# Substitutions in a minibinder against rubrerythrin

The target is rubrerythrin from Paenibacillus: MYWNYSYAYRNTFQPMWNVGYGHALELIKTAVQDERNDELFYDQLIKLAPTPEQAAIITSIRDDERSHNAMFRSMYREMTGQEIYGVSDEQYQPVRTYSEGIQKALQGELAAVEKYRKIWFGLPYGIYKDTVYGIILDELKHASKYNYLFTLNR

Starting minibinder: RREIDLDELERHLREFWEENLSEDDEYAAQKIMERYRTLLEIADERGNYFLEREIFAFFHGALSFLLRDVLSEEQFDRFVEIMERFQ

Structure prediction before any mutation:
């Protein structure tokens, strides 16, 4: 029986890592823009929040997004030797009402979960993949917080 | 090869945040620090120096990207000095 033990055992996941790595890098670039957009959007919600308690909840979410932006930029530079360009504040999305803003924020957090899972799939085991896993958990926590805020303002 | 005194590092960084950052910026910096301090402890405990170095470099880089836009040049140089003492 002719069995390529080394290829079958050690390389089972290498083709998947290699195929997904370039895509993960491109998605990290869009994540940096998305985190900045979310930060700016959540600044609007904080100003519209009807109570200090609700403003504090949204503030904690906004500051997580700032930490995520820094983490994505750092891993991109470490992996590629290049910094991310083209991040813009010009894609400002005005909020009509607080309730509508909360609902949009909830949907955005859930969409981020799906995008960041794709980044996660494309990264090799190690600190970057673990970092993205933690960011995904944060996005789920944020979605839960926005759902809570929506309930408070029914 | 060097032993990282994480308690001393954390103490210096917390003092630095309190003196130089807003509460919002401090929260974000603390999130990064708390996340990676535990991983550094595990790497050190297991004697995995390659992993420890990788984690420390990422920790330094993430903090640098967070802080470079909110600190003056002098303040940022001071932050770098703190990190380099433990690198």
């Amino acid at each position: 029986m002719y069995w390529n033990y080394s290829y079958a055992y050690r390389n089972t996941f290498q083709p998947m890592w290699n195929v997904g790595y370039g895509h993960a890098l491109e998605l990290i670039k869009t994540a940096v823009q998305d985190e900045r957009n979310d930060e700016l959007f959540y600044d609007q919600l904080i100003k519209l929040a009807p109570t200090p308690e609700q403003a504090a909840i949204i503030t904690s979410i906004r500051d997580d997004e700032r930490s995520h932006n820094a983490m994505f930029r750092s891993m991109y530079r470490e992996m590629t030797g290049q910094e991310i360009y083209g991040v813009s504040d010009e894609q400002y999305q005005p909020v009509r009402t607080y309730s509508e803003g909360i609902q949009k924020a909830l949907q955005g957090e859930l969409a981020a979960v799906e995008k960041y899972r794709k980044i996660w799939f494309g990264l090799p085991y190690g600190i970057y993949k673990d970092t993205v896993y933690g960011i995904i958990l944060d996005e789920l926590k944020h979605a839960s917080k926005y759902n809570y805020l929506f309930t408070l303002n029914r | 090869r060097r032993e990282i005194d994480l308690d001393e590092l954390e103490r210096h960084l917390r003092e630095f945040w309190e003196e130089n950052l807003s509460e919002d910026d401090e929260y974000a910096a603390q999130k990064i620090m708390e996340r990676y301090r535990t991983l550094l402890e595990i790497a050190d405990e297991r004697g995995n120096y390659f992993l420890e170095r990788e984690i420390f470099a990422f920790f330094h880089g993430a903090l640098s990207f967070l802080l470079r836009d909110v600190l003056s040049e002098e303040q940022f140089d001071r932050f770098v000095e703190i990190m380099e003492r433990f690198q």

All structures and binding effects here are computed rather than measured, so they may be mistaken.

## Design 1: D24E, R35Q, F65A, R68P

In binder helix 2, D24 forms a salt bridge with target R62, while R35 hydrogen-bonds to the backbone of target D130 and rests against G134. In helix 3, F65 covers target A70, R73, S74, R77 and E83, and binder R68 pairs with that same E83.

Predicted binding is greatly reduced, and the starting design remains the incumbent. The variant has no reliable placement, so its contacts are unknown. Proline disrupts helical hydrogen bonding, which makes R68P a suspect, but the four effects cannot be separated.

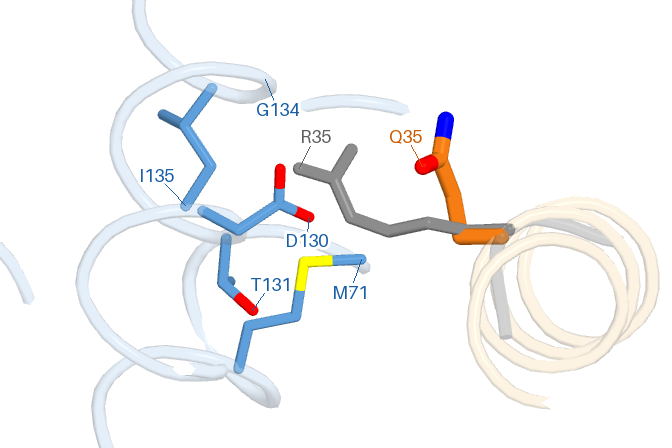
R35Q overlaid on the incumbent's pose, with the old side chain gray, the new one orange and target residues including D130 and G134 blue. The close-ups each come from a single predicted structure, whose polar contacts are dashed; the text goes by what most predictions agree on, which may be fewer bonds.

## Design 2: R35A

Binder R35, which meets target D130 and G134, is cut back to alanine. The design underperforms badly in silico and finds no dependable pose. A methyl group can neither reach as far as arginine nor donate a hydrogen bond, so the long polar side chain probably helps anchor helix 2.

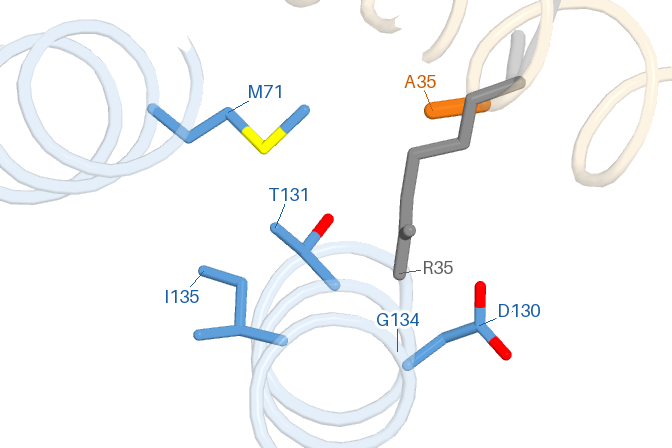
R35A on the incumbent's pose, near target D130, T131 and G134.

## Design 3: A62K

Lysine replaces binder A62, which sits in helix 3 against target M71 and makes a backbone hydrogen bond to target S74. This is predicted to impair binding severely. No trustworthy complex emerges, but the likely problem is space: the helices approach closely here, leaving little room for a long, charged side chain.

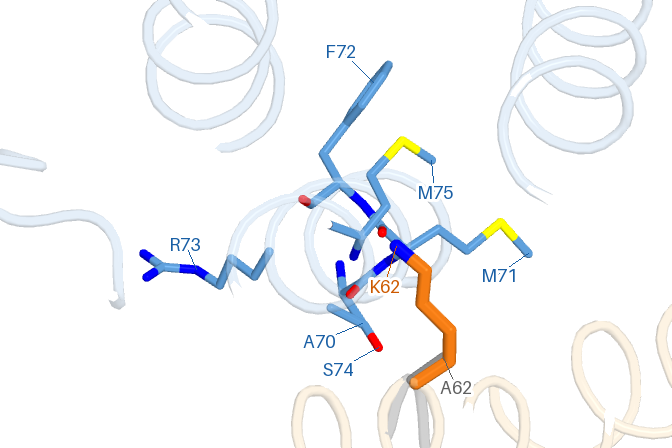
A62K on the incumbent's pose, facing target A70 through M75.

## Design 4: D25E, Y27A, I32L, F58N

Binder D25 pairs with target R66, binder Y27 leans on target D63, and binder I32 touches target S67. In helix 3, F58 nestles among target M71, S74, M75, I127, Y128 and T131.

The modelled interface deteriorates sharply, leaving the binder's position uncertain. Putting a small amide where an aromatic ring fills a largely hydrophobic pocket is a plausible cause, although the other three substitutions may contribute.

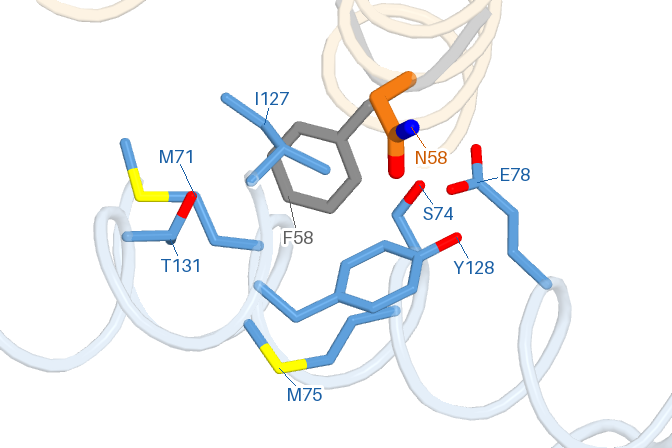
F58N on the incumbent's pose, among target M71, M75, I127 and Y128.

## Design 5: R35F, Y36F, L40M, L66F

Binder R35 hydrogen-bonds to the target's D130 backbone. Its neighbour Y36 hydrogen-bonds to target T131 and lies against I127. Binder L66 touches target R66, while binder L40 has no consistent partner.

In silico, the combination falls far below the incumbent and gives no reliable contacts. Phenylalanine cannot make either side-chain hydrogen bond, which may explain the loss. That fits design 2, but says little about positions 36, 40 or 66 individually.

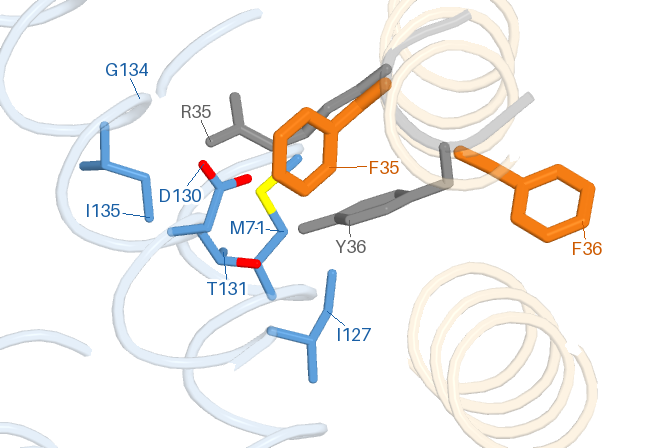
R35F and Y36F on the incumbent's pose, beside target I127, D130, T131 and G134.

## Design 6: Y27R

Arginine takes the place of binder Y27, which rests on target D63. Predicted binding drops steeply, with no convincing pose. The contacts do not explain this, since a positive charge beside an aspartate looks chemically reasonable.

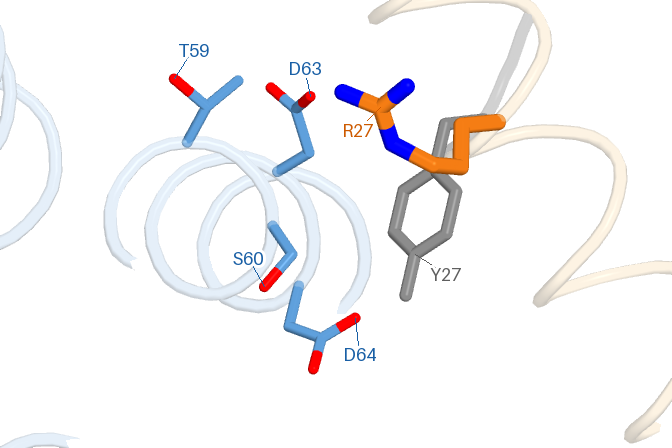
Y27R on the incumbent's pose, near target T59, S60, D63 and D64.

## Design 7: Y27R, A28H, K31R, A57Y

Binder Y27 contacts target D63, binder A28 grazes target D63 and S67, and binder K31 forms a salt bridge with target D64. On helix 3, A57 only just reaches target E78.

This set is predicted to impair binding heavily, and the complex is poorly defined. Y27R alone already causes a large loss in this background, so the other substitutions cannot be judged.

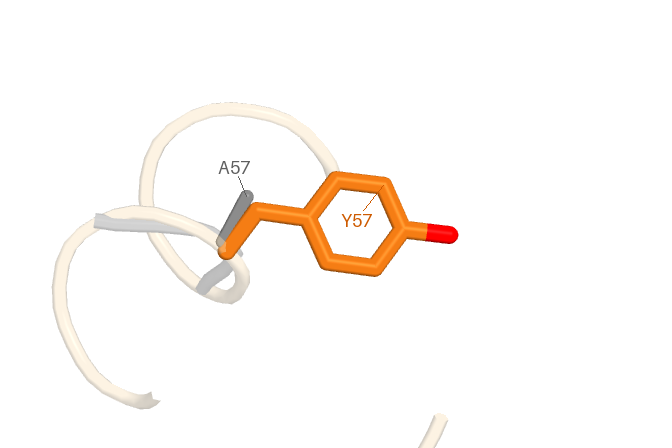
A57Y on the incumbent's pose, with no target residue close enough to be drawn.

## Design 8: A62V

Binder A62, tucked against target M71 and S74, becomes valine. The variant strongly underperforms in silico and cannot be placed with confidence. Valine is uncharged and only modestly larger than alanine, so together with A62K this suggests a tight size limit. Its branched side chain also suits helices less well.

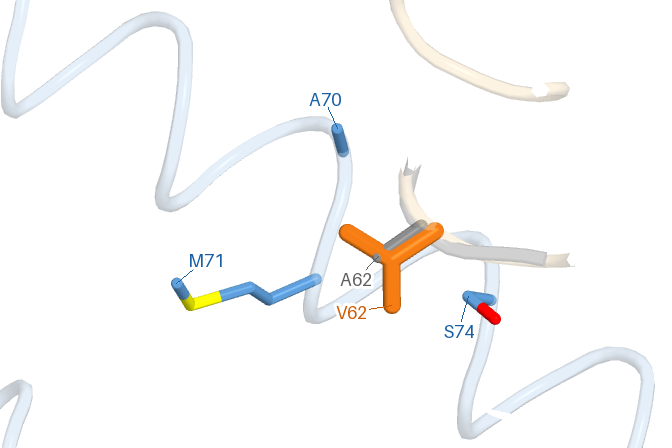
A62V on the incumbent's pose, next to target A70, M71 and S74.

## Design 9: D25Q

Glutamine replaces binder D25, the salt-bridge partner of target R66. Predicted binding is reduced, though less drastically than in the preceding designs. The new pose is unreliable, but a neutral amide cannot form the charge pair, which probably accounts for the cost.

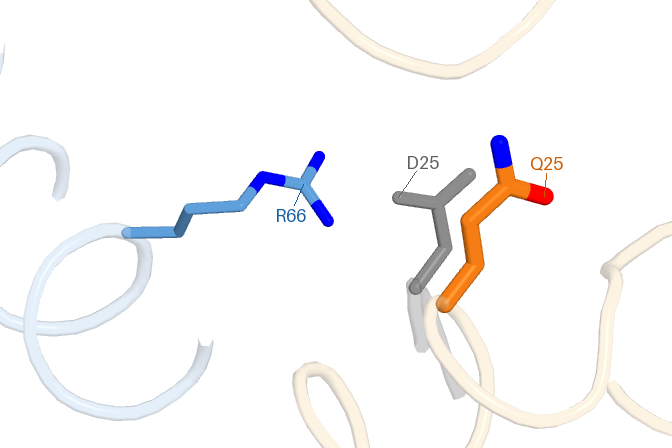
D25Q on the incumbent's pose, opposite target R66.

## Design 10: D24A

Binder D24, here changed to alanine, has mixed surroundings: it pairs with target R62 but also presses against the like-charged target D63. The modelled interface deteriorates greatly, and no clear pose remains. In this background, the salt bridge may be worth more than relief from the repulsion.

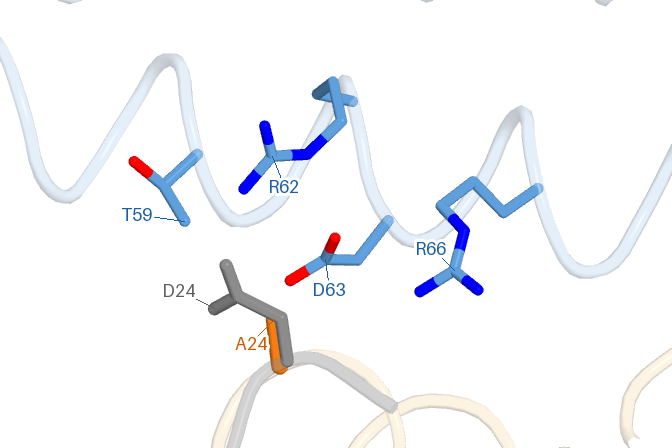
D24A on the incumbent's pose, near target T59, R62, D63 and R66.

## Design 11: I32Q, R35L, I55Y, R68K

On helix 2, I32 meets target S67, and R35 meets target D130 and G134. On helix 3, I55 lies against target I127, and R68 pairs with target E83 close to the positive target R73.

Predicted binding is far poorer, with no dependable placement. Losing binder R35 could be enough, given design 2, but no substitution is isolated here.

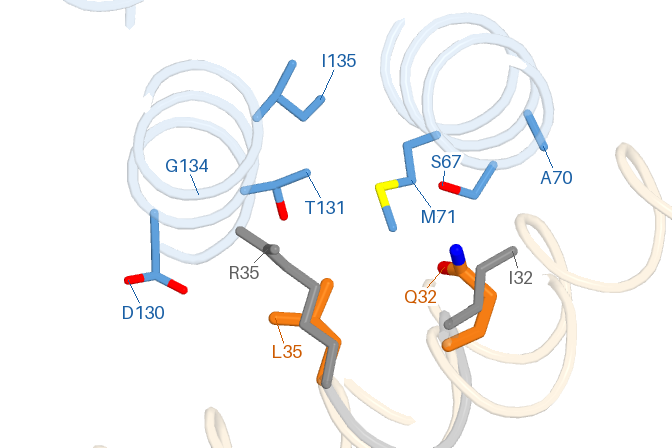
R35L and I32Q on the incumbent's pose, with target S67, M71, D130 and G134.

## Design 12: A57S

Serine adds a hydroxyl to binder A57, which only brushes target E78. The substitution is predicted to improve binding, and this design becomes the incumbent.

S57 now hydrogen-bonds to target E78. The gain probably comes from turning a marginal contact into a specific polar one with very little added bulk.

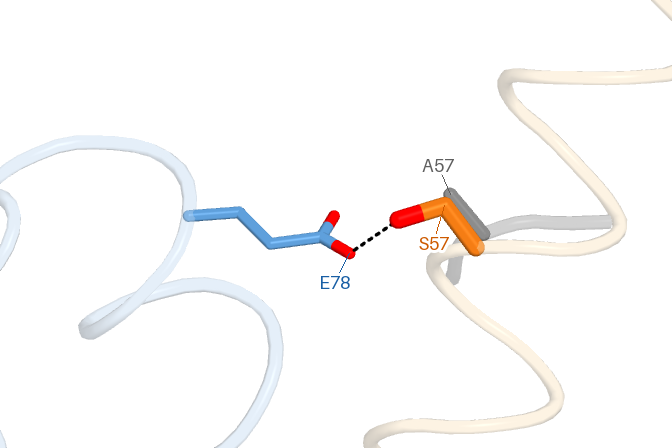
A57S beside target E78.

## Design 13: R35A

Alanine replaces binder R35, now with S57 present. In this incumbent, the arginine lies along target M71 and G134 and forms a salt bridge with target D138.

The design underperforms by a wide margin in silico and has no reliable pose. Although the arginine's modelled partners differ between the two backgrounds, removing it is costly in both, suggesting that its reach and charge suit this acidic stretch of the target.

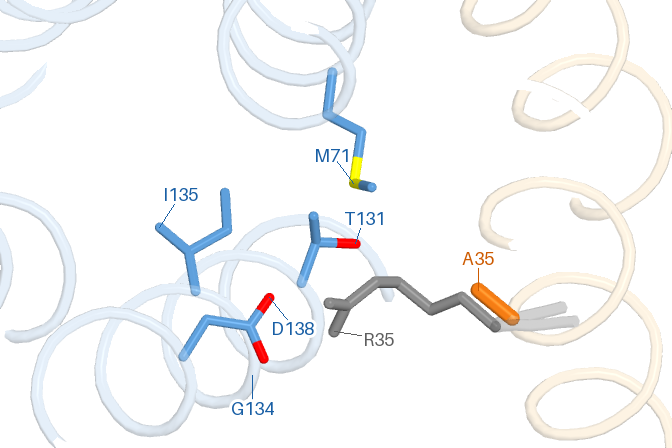
R35A on the incumbent's pose, near target M71, G134 and D138.

## Design 14: A28V, E54H, I55A, F65A

Binder A28 skims target D63, R66 and S67, while binder E54 has no stable contact. Binder I55 touches target I127, and binder F65 spreads over target A70, R73, S74, R77 and E83.

This design outperforms the incumbent in silico, and all four substitutions are carried forward with S57.

V28 now sits against target D63, R66 and S67. H54 hydrogen-bonds to target E78 and Y128 and nestles against I127 and Y128. The alanines give up contact: A55 hardly reaches target I127, and A65 keeps only target A70 and R73. Elsewhere, binder Y36 gains contact with target M71, binder Y27 leaves target S60, and binder R68 loses its salt bridge to target E83.

The gains at 28 and 54 plausibly outweigh the losses, and E54H also removes a negative charge from the vicinity of target E78. Still, no single substitution can take the credit.

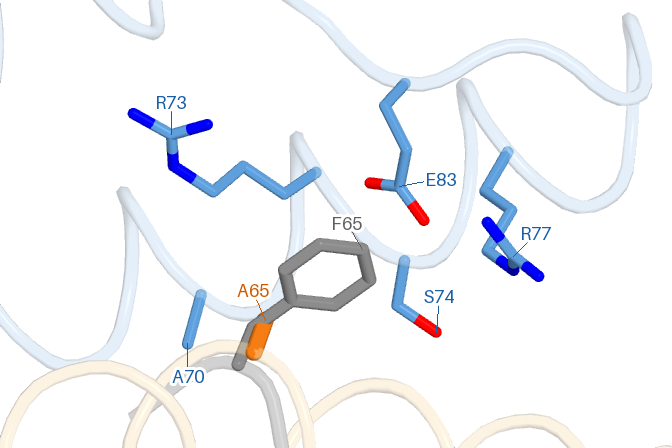
F65A with target A70, R73, S74, R77 and E83.

## Design 15: Y27R

Arginine replaces binder Y27, which in this incumbent makes only glancing contact with target D63. Predicted binding is improved, and the substitution is kept.

R27 lies against target D63 and forms a salt bridge with it. Binder A62 gains contact with target A70, while binder D24 loses its salt bridge to target R62. The same substitution is strongly unfavorable in design 6. Perhaps the intervening changes seat the binder so that tyrosine contributes little and arginine can pair well, though the contacts do not settle this.

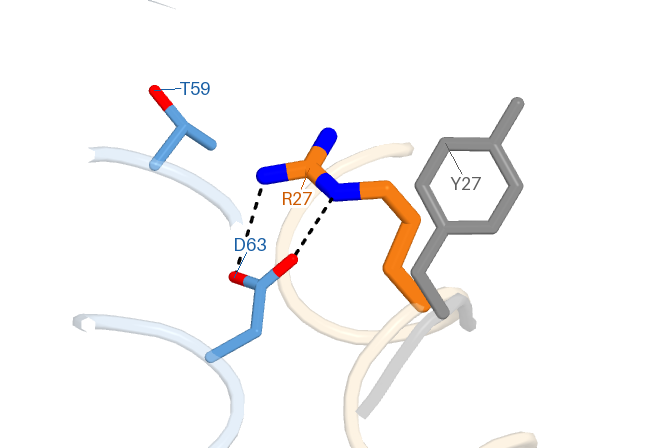
Y27R near target T59 and D63.

## The final design and what this target wants

Design 15 is the best overall, with predicted binding far better than the starting design's and a confidently modelled interface. It carries Y27R, A28V, E54H, I55A, A57S and F65A.

Final sequence: RREIDLDELERHLREFWEENLSEDDERVAQKIMERYRTLLEIADERGNYFLERHAFSFFHGALSALLRDVLSEEQFDRFVEIMERFQ

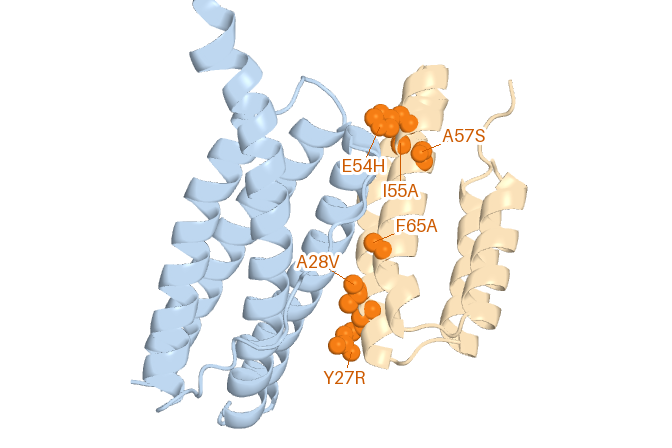
The final complex, with the target pale blue, the binder pale orange and side chains that differ from the start as orange spheres.

Along binder helix 2, the predictions favor complementary charges: D25 for target R66, R27 for target D63, K31 for target D64 and R35 for target D138. Single substitutions support D25 and especially R35, whereas R27 helps only in the later background. Binder V28 and I32 supply compact packing around target S67, and binder Y36 hydrogen-bonds to target T131.

On helix 3, the favored arrangement puts aromatic F58 in the pocket around target M71, M75, I127 and Y128, although F58 is never changed alone. Position 62 appears to need a side chain as small as alanine. Target E78 is well served by hydrogen-bond donors, here binder S57 and H54, and alanine is tolerated at binder 55 and 65 alongside V28 and H54.

The predictions argue against enlarging binder A62, replacing R35 or neutralizing D25, and against trimming D24, at least in the starting background. They also favor retesting a chemically sensible substitution once the surrounding interface has changed.